Substitutions in a minibinder against a DUF1801 domain-containing protein

The target is a DUF1801 domain-containing protein from Fibrisoma montanum.

Target sequence: MPVNKEVTQFLDQLDHPLRQQIETLRGIIVQADNRLAESIKWNGPNYSIGNEDRITMKIQPPNQIQLIFHRGVKVTEQPKQQLIKDEAGILVWRGNDRAIASFVSLSSITSVQNTLTQLVQTWLVATTD

Starting binder sequence: VSKELEKIYKELERLIQALDKTFDGYDDDYEKPYKSPKDQIYIKIFYALVKARLKVEELMEKQ

All structures and changes in binding described here are computed, and none is confirmed by experiment.

1. The first step, Tyr47Trp, enlarges a residue in binder helix 2 that lies against target His16, Pro17, Gln60 and Pro62 and hydrogen-bonds to Gln60. The variant is predicted to bind far less tightly than the starting binder, which remains the working design. It cannot be placed reliably on the target, possibly because the indole is too large for this site.

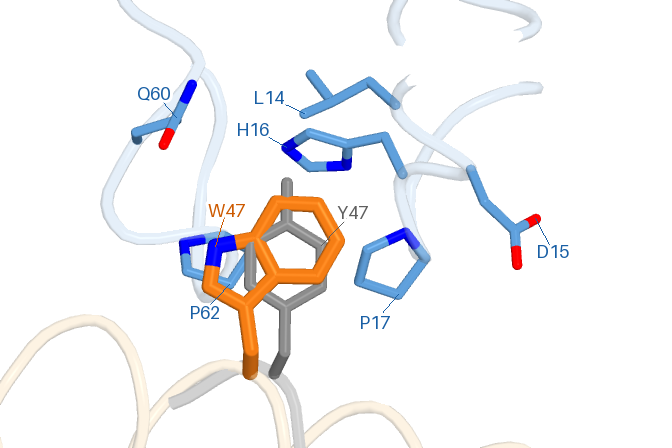
Tyr47Trp beside target His16, Pro17, Gln60 and Pro62, with the old side chain gray, the new one orange and target residues blue. Dashes in these pictures mark polar contacts in a single prediction; the description keeps to bonds found in a majority of the models.

2. Tyr47Met replaces the same ring, and its hydrogen bond to target Gln60, with a flexible thioether chain. Predicted affinity goes down sharply. The bound arrangement is again uncertain, but the result suggests that hydrophobicity alone is insufficient here.

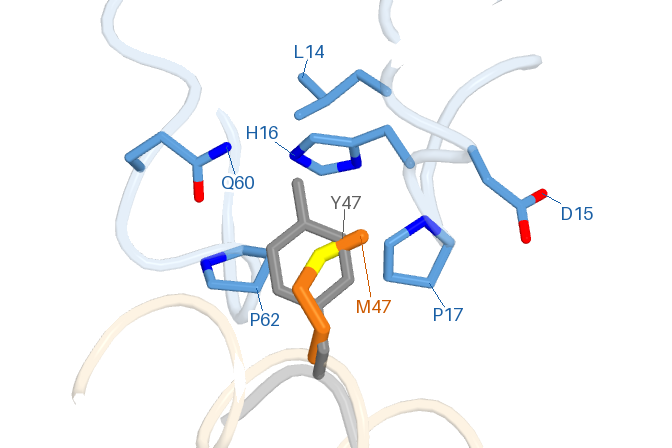
Tyr47Met with target His16, Pro17, Gln60 and Pro62.

3. Tyr47His puts a smaller polar ring where tyrosine meets target Pro17, Gln60 and Pro62. Carrying it, the binder is impaired in modelled binding, and Tyr47 stays. Histidine keeps the hydrogen bond and contacts with target His16, Pro17 and Pro62 but no longer packs against Gln60, so it probably fills the site less completely.

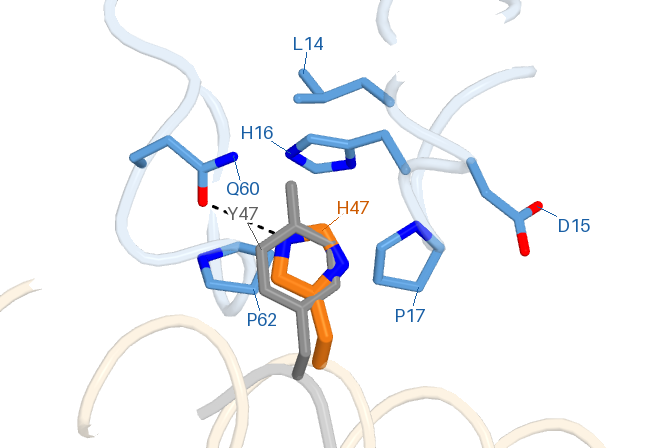
Tyr47His with target His16, Pro17, Gln60 and Pro62.

4. Ile43Val shortens a helix 2 residue that rests on target Gln60 and Pro61. The variant is predicted to bind less tightly than the working design. Valine makes no lasting target contact, binder Asp28 loses its salt bridge to target Arg94, and binder Tyr34 parts from target Lys58. Binder Tyr26 now meets Gln60 and Pro61, suggesting that the lost bulk lets the binder loop rearrange unfavorably.

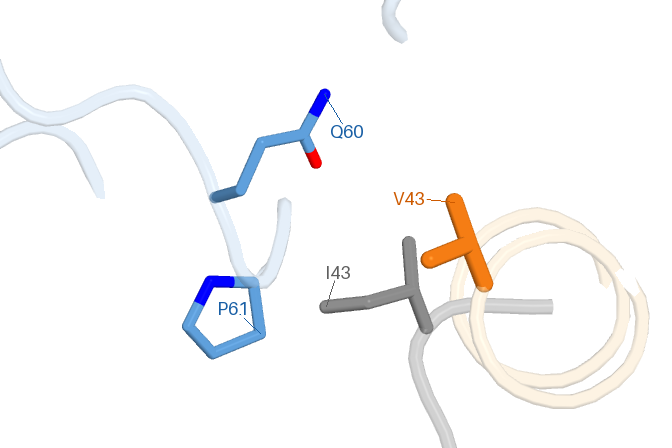
Ile43Val with target Gln60 and Pro61.

5. Phe46Val removes a helix 2 ring that covers target Pro61, Pro62 and Asn63. Computed affinity holds steady, and the substitution is not kept. Valine reaches the same residues, so the ring appears dispensable, although binder Phe23 and Ile43 lose contact with Pro61.

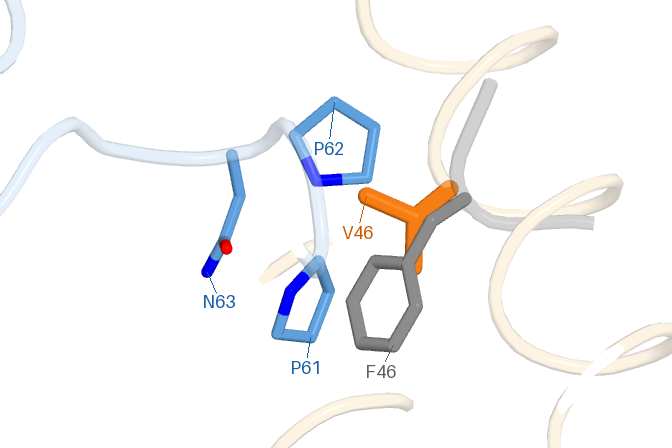
Phe46Val with target Pro61, Pro62 and Asn63.

6. Leu54Val trims a helix 2 residue that sits against target Pro17. The binder is improved in predicted binding, and this variant becomes the working design. Valine only grazes Pro17, while binder Val50 gains contact with target Leu18 and binder Tyr26 with target Pro61. The shorter side chain may let the binder settle more closely elsewhere.

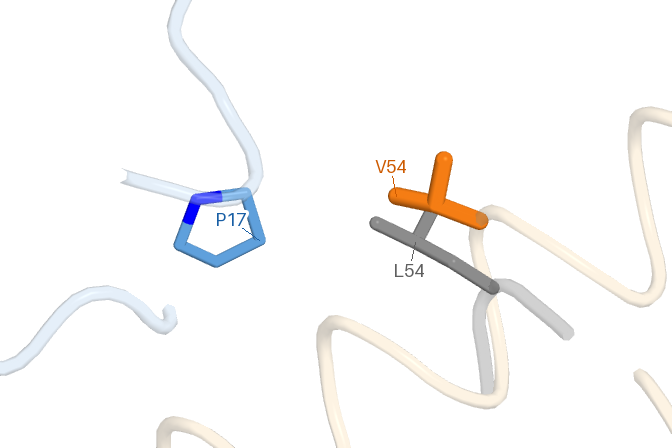
Leu54Val with target Pro17.

7. Ile43Lys places a long, charged side chain where isoleucine now touches target Pro61. The variant is expected to bind about as tightly as the working design, which keeps Ile43. Lysine leaves Pro61 and just brushes target Leu14. Gains elsewhere, including a hydrogen bond from binder Tyr34 to target Gln60, accompany several losses, and the long lysine chain may supply bulk that valine lacks.

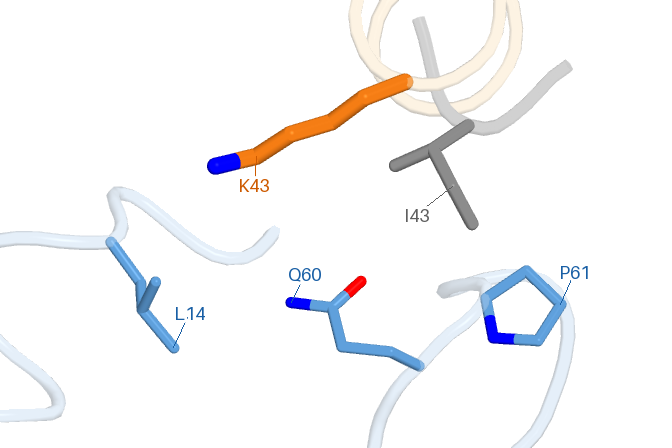
Ile43Lys with target Leu14, Gln60 and Pro61.

8. Val50Phe enlarges a helix 2 residue nestled against target Pro17, Leu18 and Asn63. Predicted affinity falls steeply, so Val50 stays. No dependable model of the complex emerges; the ring probably overfills a space suited to valine.

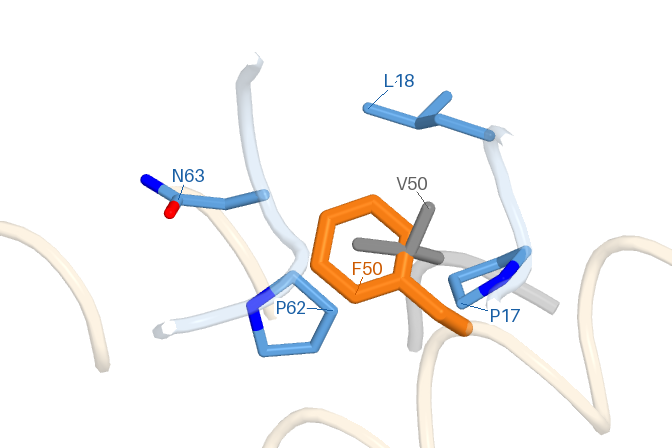
Val50Phe with target Pro17, Leu18, Pro62 and Asn63.

9. Glu31Asn shortens and neutralizes a binder loop residue that lies on target Trp42. Modelled binding is essentially unchanged, and the substitution is not adopted. Asn31 hydrogen-bonds to the target backbone at Trp42, Met57, Ile59 and Gln60, bonds through its own backbone to Asn43, and touches Asn43 and Lys58. These contacts bring no evident gain, perhaps because burying polar groups costs as much as the bonds return.

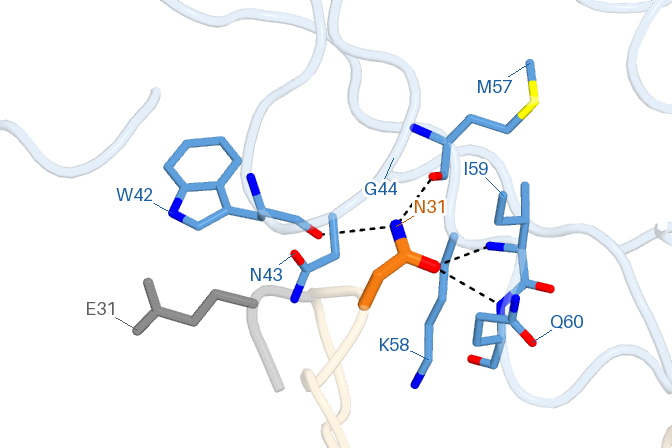
Glu31Asn, with the old binder laid onto the new pose, beside target Trp42, Asn43 and Met57 to Gln60.

10. Phe23Val shrinks a binder loop residue that leans on target Pro61. The variant is predicted to bind less tightly than the working design and is set aside. Valine has no persistent target contact, binder Tyr26 also leaves Pro61, and binder Tyr30 stops packing against target His70. New contacts around target Pro62 and Asn63 apparently do not compensate.

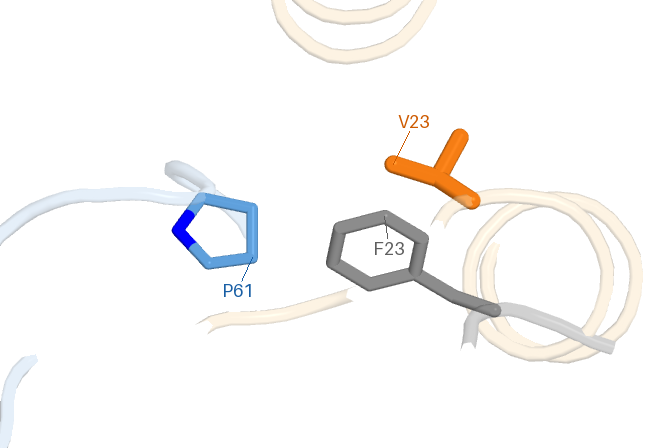
Phe23Val with target Pro61.

11. Glu31Lys reverses the charge of the loop residue on target Trp42. Predicted affinity goes up, and the substitution joins Leu54Val in the working design. Lysine also touches only Trp42, so the contacts do not explain the gain. Its hydrocarbon chain and positive tip may suit an electron-rich indole better than glutamate or the short, polar asparagine does.

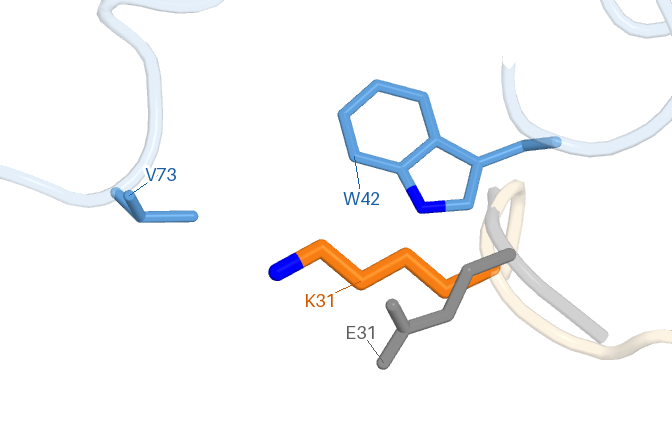
Glu31Lys with target Trp42 and Val73.

12. Tyr30Pro alters a binder loop residue that contacts target Trp42, Thr56, Lys58, Ile68 and His70 and hydrogen-bonds to His70. The binder is severely impaired in computed binding, so Tyr30 stays. Proline retains most of these neighbors but loses Lys58 and the His70 bond, and binder Tyr34 loses its bond to Lys58. A smaller surface and a constrained backbone may both contribute.

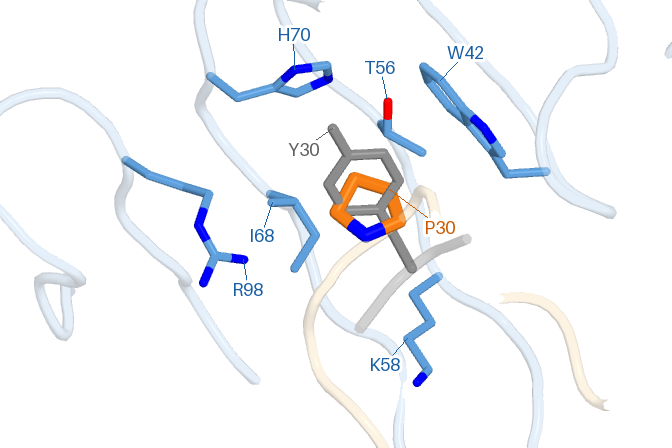
Tyr30Pro with target Trp42, Thr56, Lys58, Ile68, His70 and Arg98.

13. Phe46Ser exchanges the ring over target Pro61, Pro62 and Asn63 for a small hydroxyl side chain. The variant is predicted to bind about as tightly as the working design and is not carried forward. Serine touches only Pro62, but binder Ile16 and Asp20 engage Asn63 and binder Tyr42 reaches Pro61, which may offset the loss.

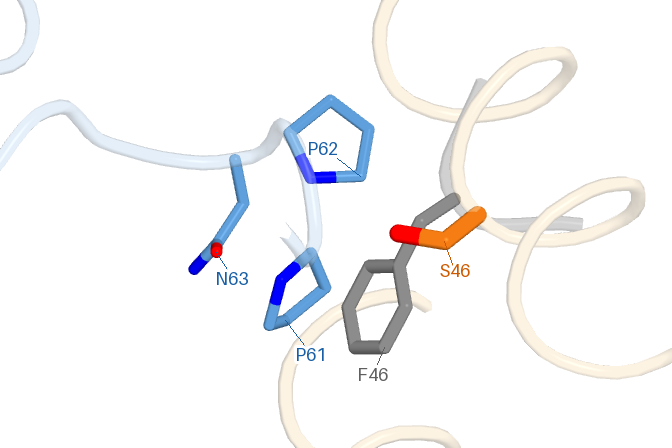
Phe46Ser with target Pro61, Pro62 and Asn63.

14. Ile43Ala reduces the isoleucine on target Pro61 to a methyl side chain. Modelled affinity goes down by a large margin, and Ile43 is retained. Alanine holds no stable target contact, binder Phe23 leaves Pro61, and binder Tyr30 loses its hydrogen bond to target His70. Together with valine and lysine, this suggests that position 43 needs sufficient size more than a particular chemistry.

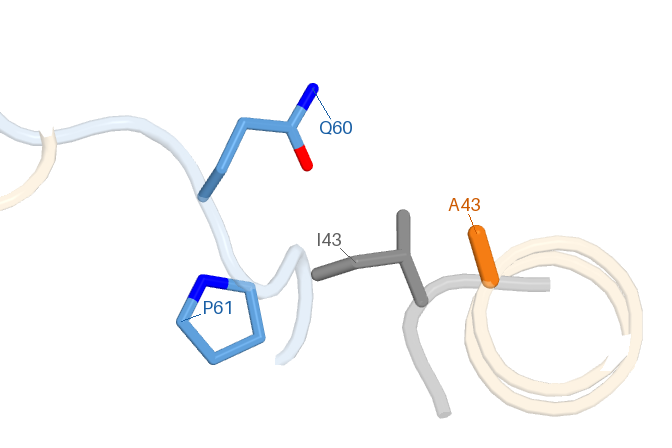
Ile43Ala with target Gln60 and Pro61.

15. Lys31Phe introduces an aromatic ring where lysine lies on target Trp42. The binder is about unchanged in predicted binding, so Lys31 stays. Phenylalanine contacts target Trp42, Thr56, Ile68, His70 and Arg98, while binder Tyr30 gives up Trp42 and Thr56 and reaches target Ile100. The neighboring rings seem to compete for one surface.

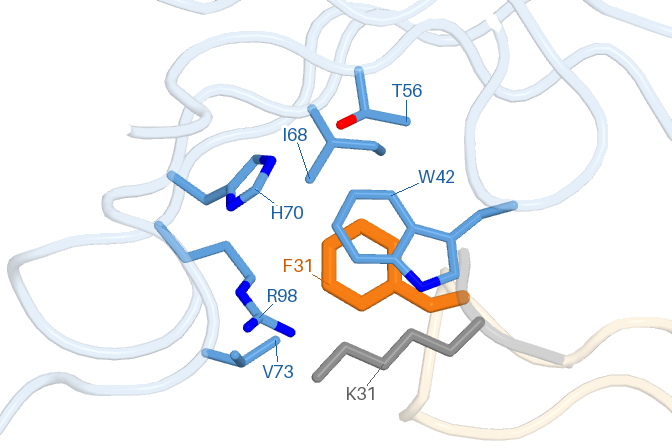
Lys31Phe with target Trp42, Thr56, Ile68, His70, Val73 and Arg98.

16. Asp20Val makes nonpolar an acidic helix 1 residue that lightly contacts target Asn63. The variant is predicted to bind more tightly and becomes the working design. Valine likewise only skims Asn63, but binder Tyr26 now rests against that residue and hydrogen-bonds to target Gln64. The benefit may therefore be indirect, through the position of the binder loop.

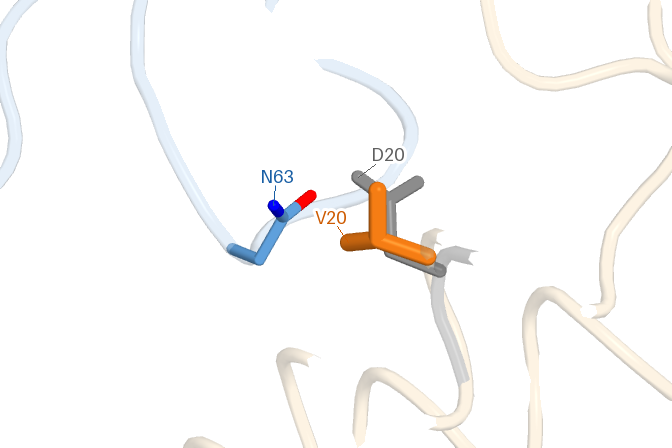
Asp20Val with target Asn63.

The best design overall carries Asp20Val/Glu31Lys/Leu54Val. It is predicted to bind far more tightly than the starting binder, and its interface is modelled with confidence.

Final binder sequence: VSKELEKIYKELERLIQALVKTFDGYDDDYKKPYKSPKDQIYIKIFYALVKARVKVEELMEKQ

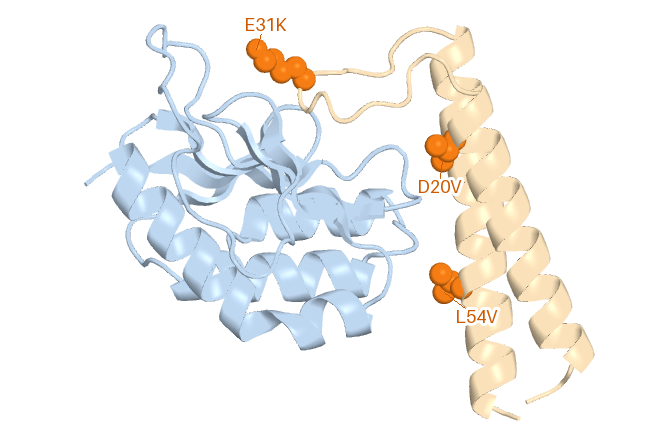
The final complex, with the target pale blue, the binder pale orange and the side chains of Asp20Val/Glu31Lys/Leu54Val as orange spheres.

The predictions favor a binder that covers the target loops around Pro17 and Gln60 to Asn63 with helix 2, while its own loop covers the surface around Trp42 and His70. Tyrosine is preferred at binder positions 47 and 30, where it combines ring packing with hydrogen bonds to target Gln60 and His70, respectively. Target Pro61 favors substantial side chains at binder positions 23 (phenylalanine) and 43 (isoleucine, with lysine tolerated), whereas position 50 favors compact valine. Binder Asp28, Lys51 and Tyr34 make polar links to target Arg94, Asp15 and Lys58, respectively, though no substitution tests them.

The predicted gains come from the margins of the interface: valine at binder positions 20 and 54, and lysine at 31, where phenylalanine does about as well. Position 46 tolerates smaller residues. The predictions disfavor tryptophan, methionine or histidine at 47, proline at 30, a bulky ring at 50 and shortened side chains at 23 or 43, and they do not reliably reward extra contacts alone.